Researcher: The target is a bacterial protein containing a DNA ligase D 3'-phosphoesterase domain: MNPGKIKNRSQLMRFLVQEHHARQLHYDLRLEMAGVLKSWALPKGPSLNPADKRLAVMVDDHPLEYFGFEGIIPAGQYGAGAVVVWDQGEYGLLEGNDPLEALEGGKMIIELHGKILKGGFSLVRMKGRGENNWLLIKKKDVYSRTGWTISRALTKEKEAILQERVPPCKAD

The starting design is a 79-residue minibinder: MTLKERVKELEKELKEKGMDPDLVKIVFLMRIGAPDVLKDIDDYEKKLKKYEPDYEEALENPEEMEKDLEFIRSIIRGQ

Co-folded model of the target and the binder:
């Protein structure tokens, strides 16, 4: 935190990654911008290995109230299954000044300040494959980890205490 | 329904949502870890063509593709 720059906290740039135990386990990346959570579903989740190019499928925006949601979405509802926070923190742009403008241009070069995801990442739209097919790629820096594999956040202990909860929106 | 029929149904739904109907194939290719799928993002069309026979073979084996279909269902149908 920069104490000399804290004057008004009306605009936050938060990120969230949720682990979603739907019929097929996947991870959801959310970037707060322009009053919503811009959202991507990642079938293999993010990676700290720069050699990994992880598919990120852009899905509908989520309301800010969904940030940090955990619970068991009831059977029969959209997105049924356990949802837990896998990582969260703040993000900043490494290139450009406006996250929405970077998103519209199909190339977001960001720095993540999470507990797991740290340092530079590229989020890029696949050329010629519509608006929804993106890749999340770790940039080479001190936080890179070759040979890294994702570890689940949902343990048996956590699963036993999670409660059924209806989310404020359709979960992915 | 057969696997091919289920894939065609999902492709139609993807298209109706303005999404890439080839997403099923893309998810499959990313799951099997084909070593040169994404050397260059701009060469993606060549990579899809290169692995078309592998995808067509997988369409004859429903168990191999089921994970890919379930992911697609989770993001477009909420399953």

Where do they meet?

Modeller: The binder covers target strands carrying hydrophobic Leu55, Val57 and Leu135, bordered by loops with positively charged Arg23, Lys44, Lys53, Lys127 and Arg129. All structures and binding effects here are computed estimates that only experiments could confirm.

Researcher: With the starting design as the baseline, does I75F sacrifice binding strength?

Modeller: Yes, the predicted loss is large. In the binder's fourth helix, Ile75 rests against target Val57, and its backbone hydrogen-bonds to Tyr78. With phenylalanine, the binder has no reliable placement, which suggests the ring is too bulky here.

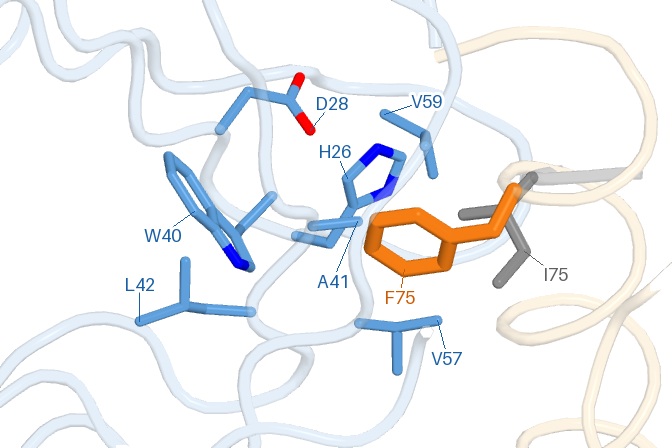
I75F, with the variant laid onto the earlier pose, shows the old side chain in gray, the new in orange and target residues including His26, Ala41, Val57 and Val59 in blue. The close-ups each come from a single predicted structure, whose polar contacts are dashed; the text follows the consensus of the predictions, so the two can differ.

Researcher: Tell me whether the R77Y variant gains or loses affinity.

Modeller: It loses predicted affinity. Arginine and tyrosine at this fourth-helix position both only graze target Tyr78. Elsewhere, binder Leu38 loses a backbone hydrogen bond to target Lys53, but the local contacts offer no explanation.

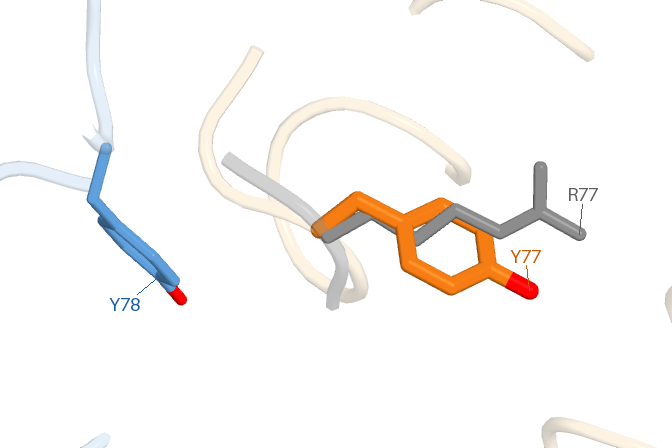
R77Y is shown beside target Tyr78.

Researcher: Would the binder bind better or worse after M30E/K39D/Y44P?

Modeller: Better, in the prediction, so this becomes the baseline. In the second helix, Glu30 keeps methionine's contact with target Leu55, adds a hydrogen bond to its backbone and reaches Lys44. Loop residue Asp39 brushes target Lys53, where lysine had no steady partner. In the third helix, Pro44 retains tyrosine's contacts with target Met126 and Arg129 and adds Lys127, while binder Leu38 loses its hydrogen bond to Lys53. Added negative charge plausibly suits this basic site, but the round cannot apportion credit.

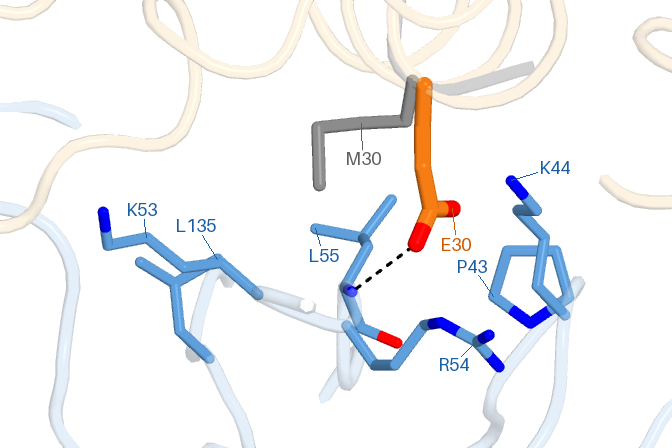
M30E is shown with target Lys44, Lys53, Arg54 and Leu55.

Researcher: Does I41P cost binding strength?

Modeller: Yes, a great deal is predicted to go. Loop residue Ile41 only skims target Lys127, whereas proline meets Val124 and Leu135 and forms a backbone hydrogen bond with Lys127. However, binder Asp20, Ile75 and Gly78 lose their hydrogen bonds to target Asn133, Tyr78 and Gly79. The rigid proline may shift how the whole binder sits.

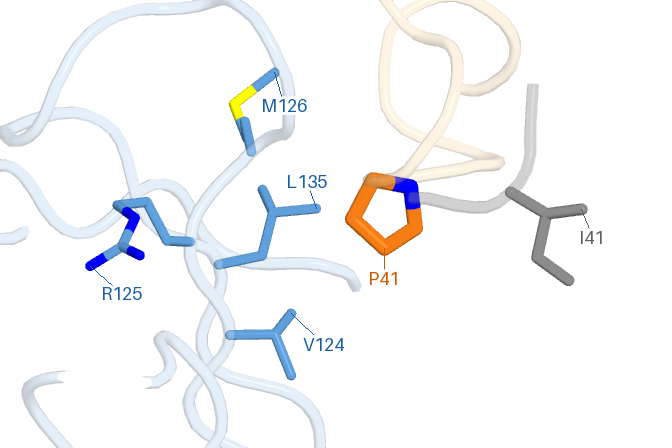
I41P, with the old binder laid onto the new pose, is shown near target Val124, Met126 and Leu135.

Researcher: Does the G18W/E45Y/K67L variant gain or lose affinity?

Modeller: It is expected to lose affinity. Trp18, in a loop, hardly reaches target Asn132, just like glycine, and Leu67 in the fourth helix lies against target Gln24 as lysine does. In the third helix, Tyr45 still touches target Arg129 but gives up glutamate's salt bridge. Backbone hydrogen bonds to target Tyr78 and Gly79 also vanish. The missing charge pair is a plausible cause, though it is not isolated.

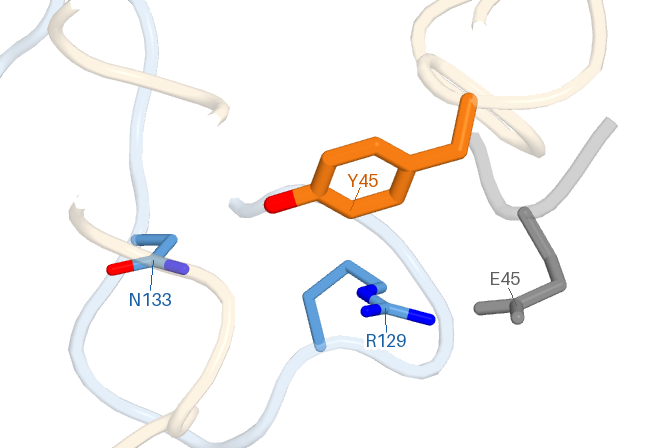
E45Y is shown with target Arg129 and Asn133.

Researcher: Would binding be better or worse after reverting with E30M?

Modeller: Worse, according to the prediction. Methionine lies against target Arg54 and Leu55, but lacks glutamate's contact with Lys44 and its hydrogen bond to the Leu55 backbone. This single replacement shows that Glu30 contributes to the baseline, probably because its carboxylate accepts that bond in positively charged surroundings.

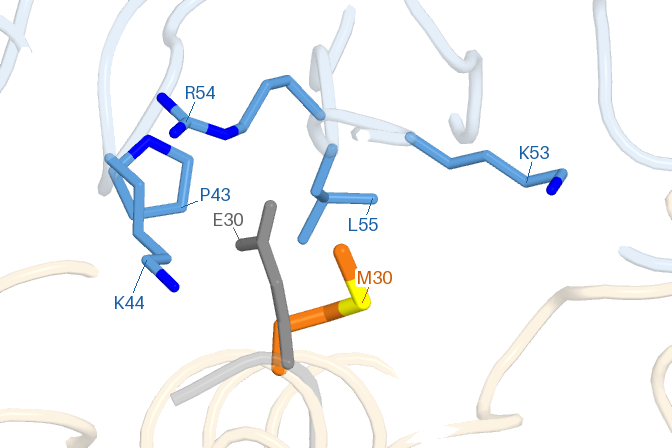
E30M is shown among target Lys44, Arg54 and Leu55.

Researcher: Does L38F give up any binding strength?

Modeller: No, predicted strength improves, and Phe38 joins the baseline. Leucine in this binder loop touches target Lys53, Met126 and Leu135. Phenylalanine keeps all three and extends to Leu55, while binder Val27 gains contact with target Pro43. The broader ring seems to cover this hydrophobic patch more fully.

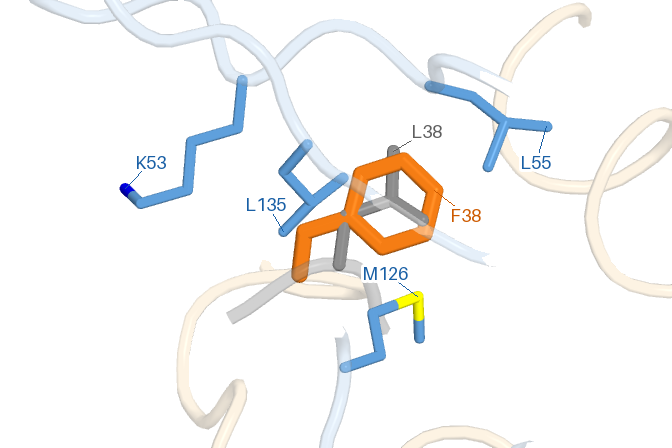
L38F is shown with target Lys53, Leu55, Met126 and Leu135.

Researcher: Tell me whether E30M/I41P/P44Y gains or loses affinity.

Modeller: It loses modelled affinity. Met30 still touches target Lys44 and Leu55, but without the hydrogen bond. In this baseline, Ile41 contacts target Val124 and Leu135 and bonds to the Lys127 backbone, while Pro41 merely grazes Lys127. Tyr44 loses contact with target Lys127, and binder Phe38 leaves Leu55. E30M and I41P are each unfavorable alone on the earlier baseline, so Tyr44 need not be responsible.

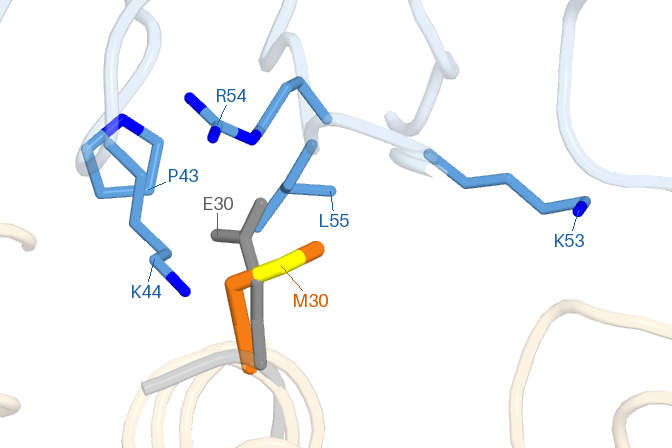
E30M is shown near target Pro43, Lys44 and Leu55.

Researcher: Would the binder do better or worse with D20E?

Modeller: Neither, predicted binding is similar, so Asp20 stays. In its loop, aspartate forms a salt bridge with target Arg129 and a hydrogen bond with Asn133. The longer glutamate instead lies along Arg129 and Gly130, bonding to the Gly130 backbone. One polar arrangement apparently substitutes for the other.

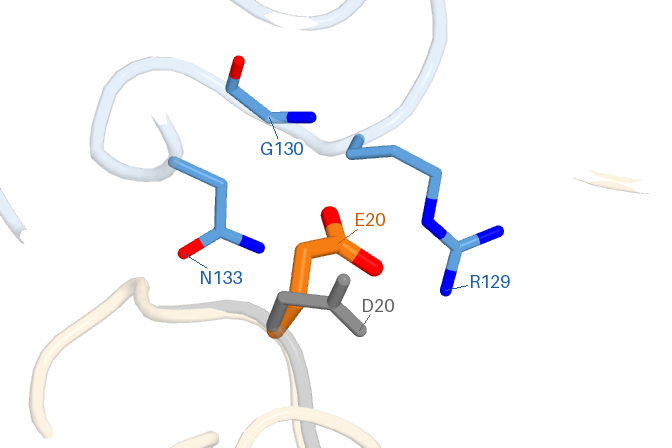
D20E is shown with target Arg129, Gly130 and Asn133.

Researcher: Does P44Q sacrifice binding strength?

Modeller: No, computed strength is preserved, and the baseline keeps Pro44. Glutamine retains contact with target Met126 and Arg129 but leaves Lys127, which binder Asp42 now meets. Proline's ring therefore seems dispensable here.

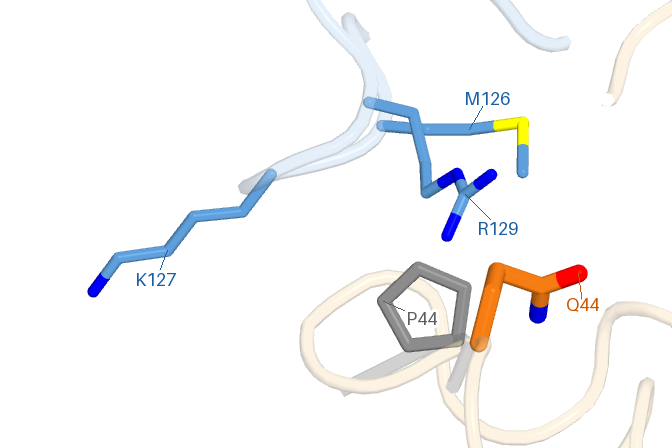
P44Q is shown beside target Met126, Lys127 and Arg129.

Researcher: Is affinity gained or lost with R31S?

Modeller: Neither; predicted affinity is about the same, and Arg31 remains. This second-helix arginine only brushes target Lys44, and serine has no lasting contact, so there seems little to lose. Binder Val27 also leaves target Pro43 without evident cost.

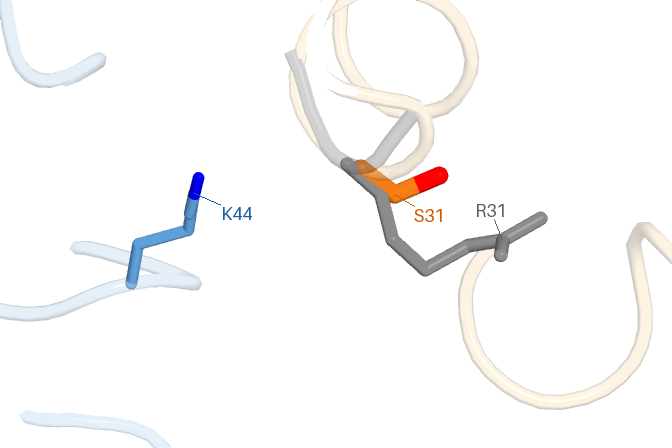
R31S is shown near target Lys44.

Researcher: Would binding be better or worse after D42N?

Modeller: Neither, it is expected to be similar, so the baseline stands. Aspartate and asparagine in this binder loop both make only glancing contact with target Lys127. A charge so loosely engaged appears to add little.

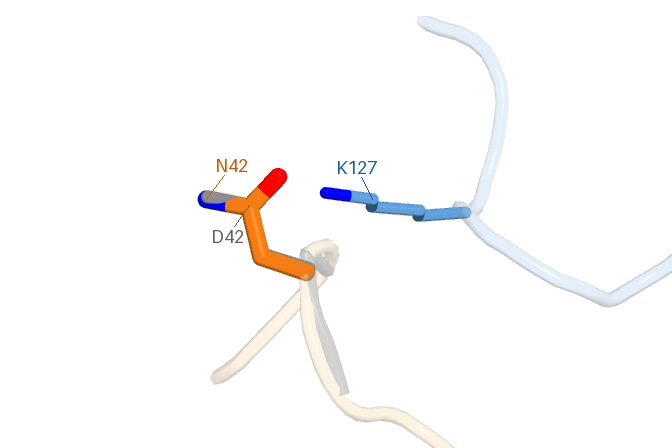
D42N is shown next to target Lys127.

Researcher: Does Q79E weaken binding?

Modeller: No, predicted strength holds, and Gln79 is kept. Either residue at the binder's C-terminus scarcely reaches target Ala22 and Arg23. Glutamate forms no salt bridge, and binder Arg73 comes near the like-charged target Arg23. Simply adding an acid near a basic residue seems insufficient.

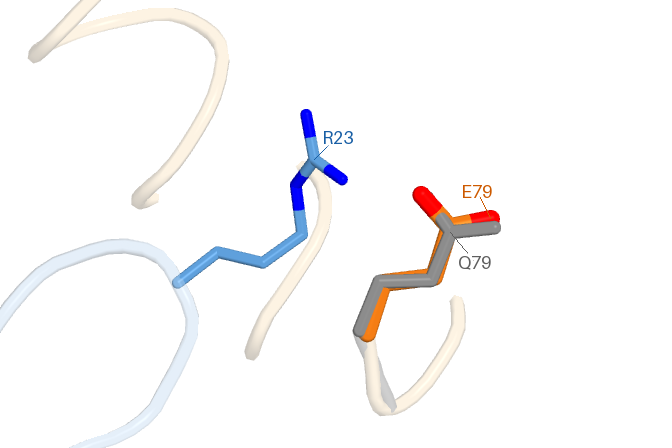
Q79E is shown near target Arg23.

Researcher: Tell me whether F38N/D39Y/D42P gains or loses affinity.

Modeller: It loses affinity in the prediction. Asn38 gives up phenylalanine's hydrophobic contacts and just skims target Lys53. Tyr39 touches target Met126, replacing the salt bridge that Asp39 makes with Lys53 in this baseline. Pro42 has no steady partner, and binder Ile41 loses target Val124 and its bond to Lys127. The loop appears to lose both hydrophobic and polar anchoring, though the separate effects are unknown.

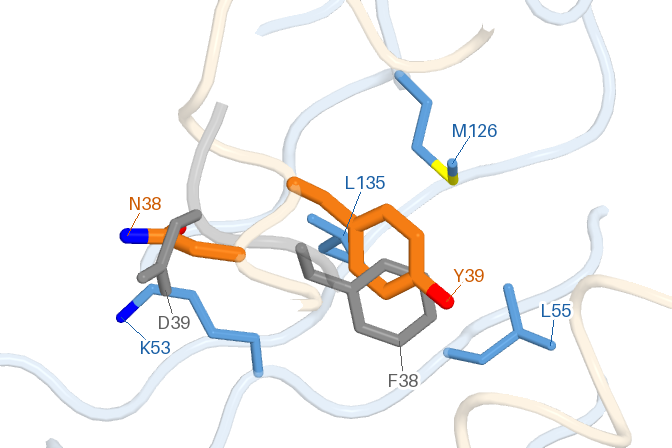
F38N and D39Y are shown with target Lys53, Leu55, Met126 and Leu135.

Researcher: Would the binder bind better or worse after L23F?

Modeller: Much worse, the prediction says. Both side chains at this second-helix position touch target Val57. With phenylalanine, though, binder Ile75 loses Val57, Phe38 loses Leu55 and Val27 loses Pro43. Despite new contacts with target Lys44 and Tyr78, the ring probably wedges its neighbors away from the hydrophobic surface.

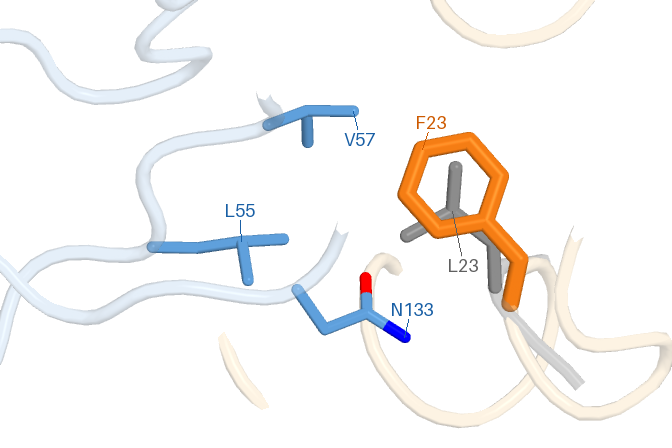
L23F is shown with target Leu55, Val57 and Asn133.

Researcher: Does I75V sacrifice binding strength?

Modeller: No, modelled strength is maintained, and Ile75 stays. Valine keeps target Val57 and adds Val59. The backbone hydrogen bond to target Tyr78 goes, while binder Arg77 settles against that tyrosine. Together with I75F, this suggests that a compact, branched side chain matters more than that bond.

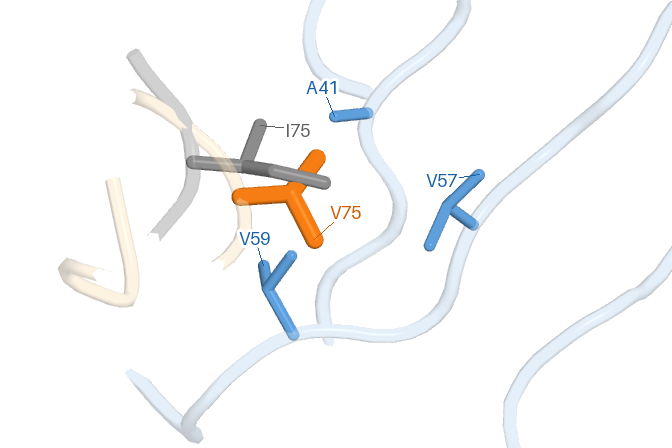
I75V is shown with target Ala41, Val57 and Val59.

Researcher: Which design comes out best overall?

Modeller: The one carrying M30E/L38F/K39D/Y44P, which has a confidently modelled interface and is predicted to bind better than the start: MTLKERVKELEKELKEKGMDPDLVKIVFLERIGAPDVFDDIDDPEKKLKKYEPDYEEALENPEEMEKDLEFIRSIIRGQ

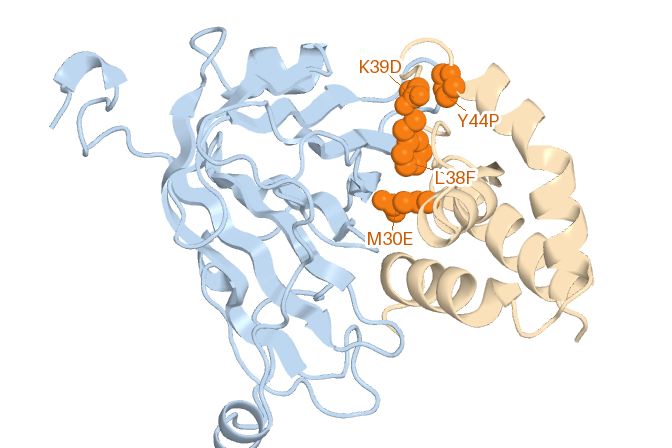
The final complex shows the target in pale blue and the binder in pale orange, with side chains that differ from the start as orange spheres.

Researcher: What does this target want from a binder?

Modeller: The predictions favor a closely fitted hydrophobic center. Around target Val57, that means leucine at binder position 23 and isoleucine or valine at 75, alongside Phe71, which is never varied. An aromatic ring suits position 38, spanning target Lys53, Leu55, Met126 and Leu135, with isoleucine nearby at 41.

Around that center, they favor acids with definite partners. Glu30, bonded to the target's Leu55 backbone, has the clearest support, and position 20 accepts either acid near target Arg129. Binder Asp39 pairs with target Lys53, Asp22 and Glu45 with Arg129, and Glu70 with Arg23, although none of these is tested alone. Binder positions 31, 42, 44 and 79 each tolerate a polar replacement.

The predictions argue most strongly against phenylalanine at 23 or 75 and proline at 41. They also disfavor methionine at 30, tyrosine at 77, and combinations that strip the anchors at 38 and 39 or at 45.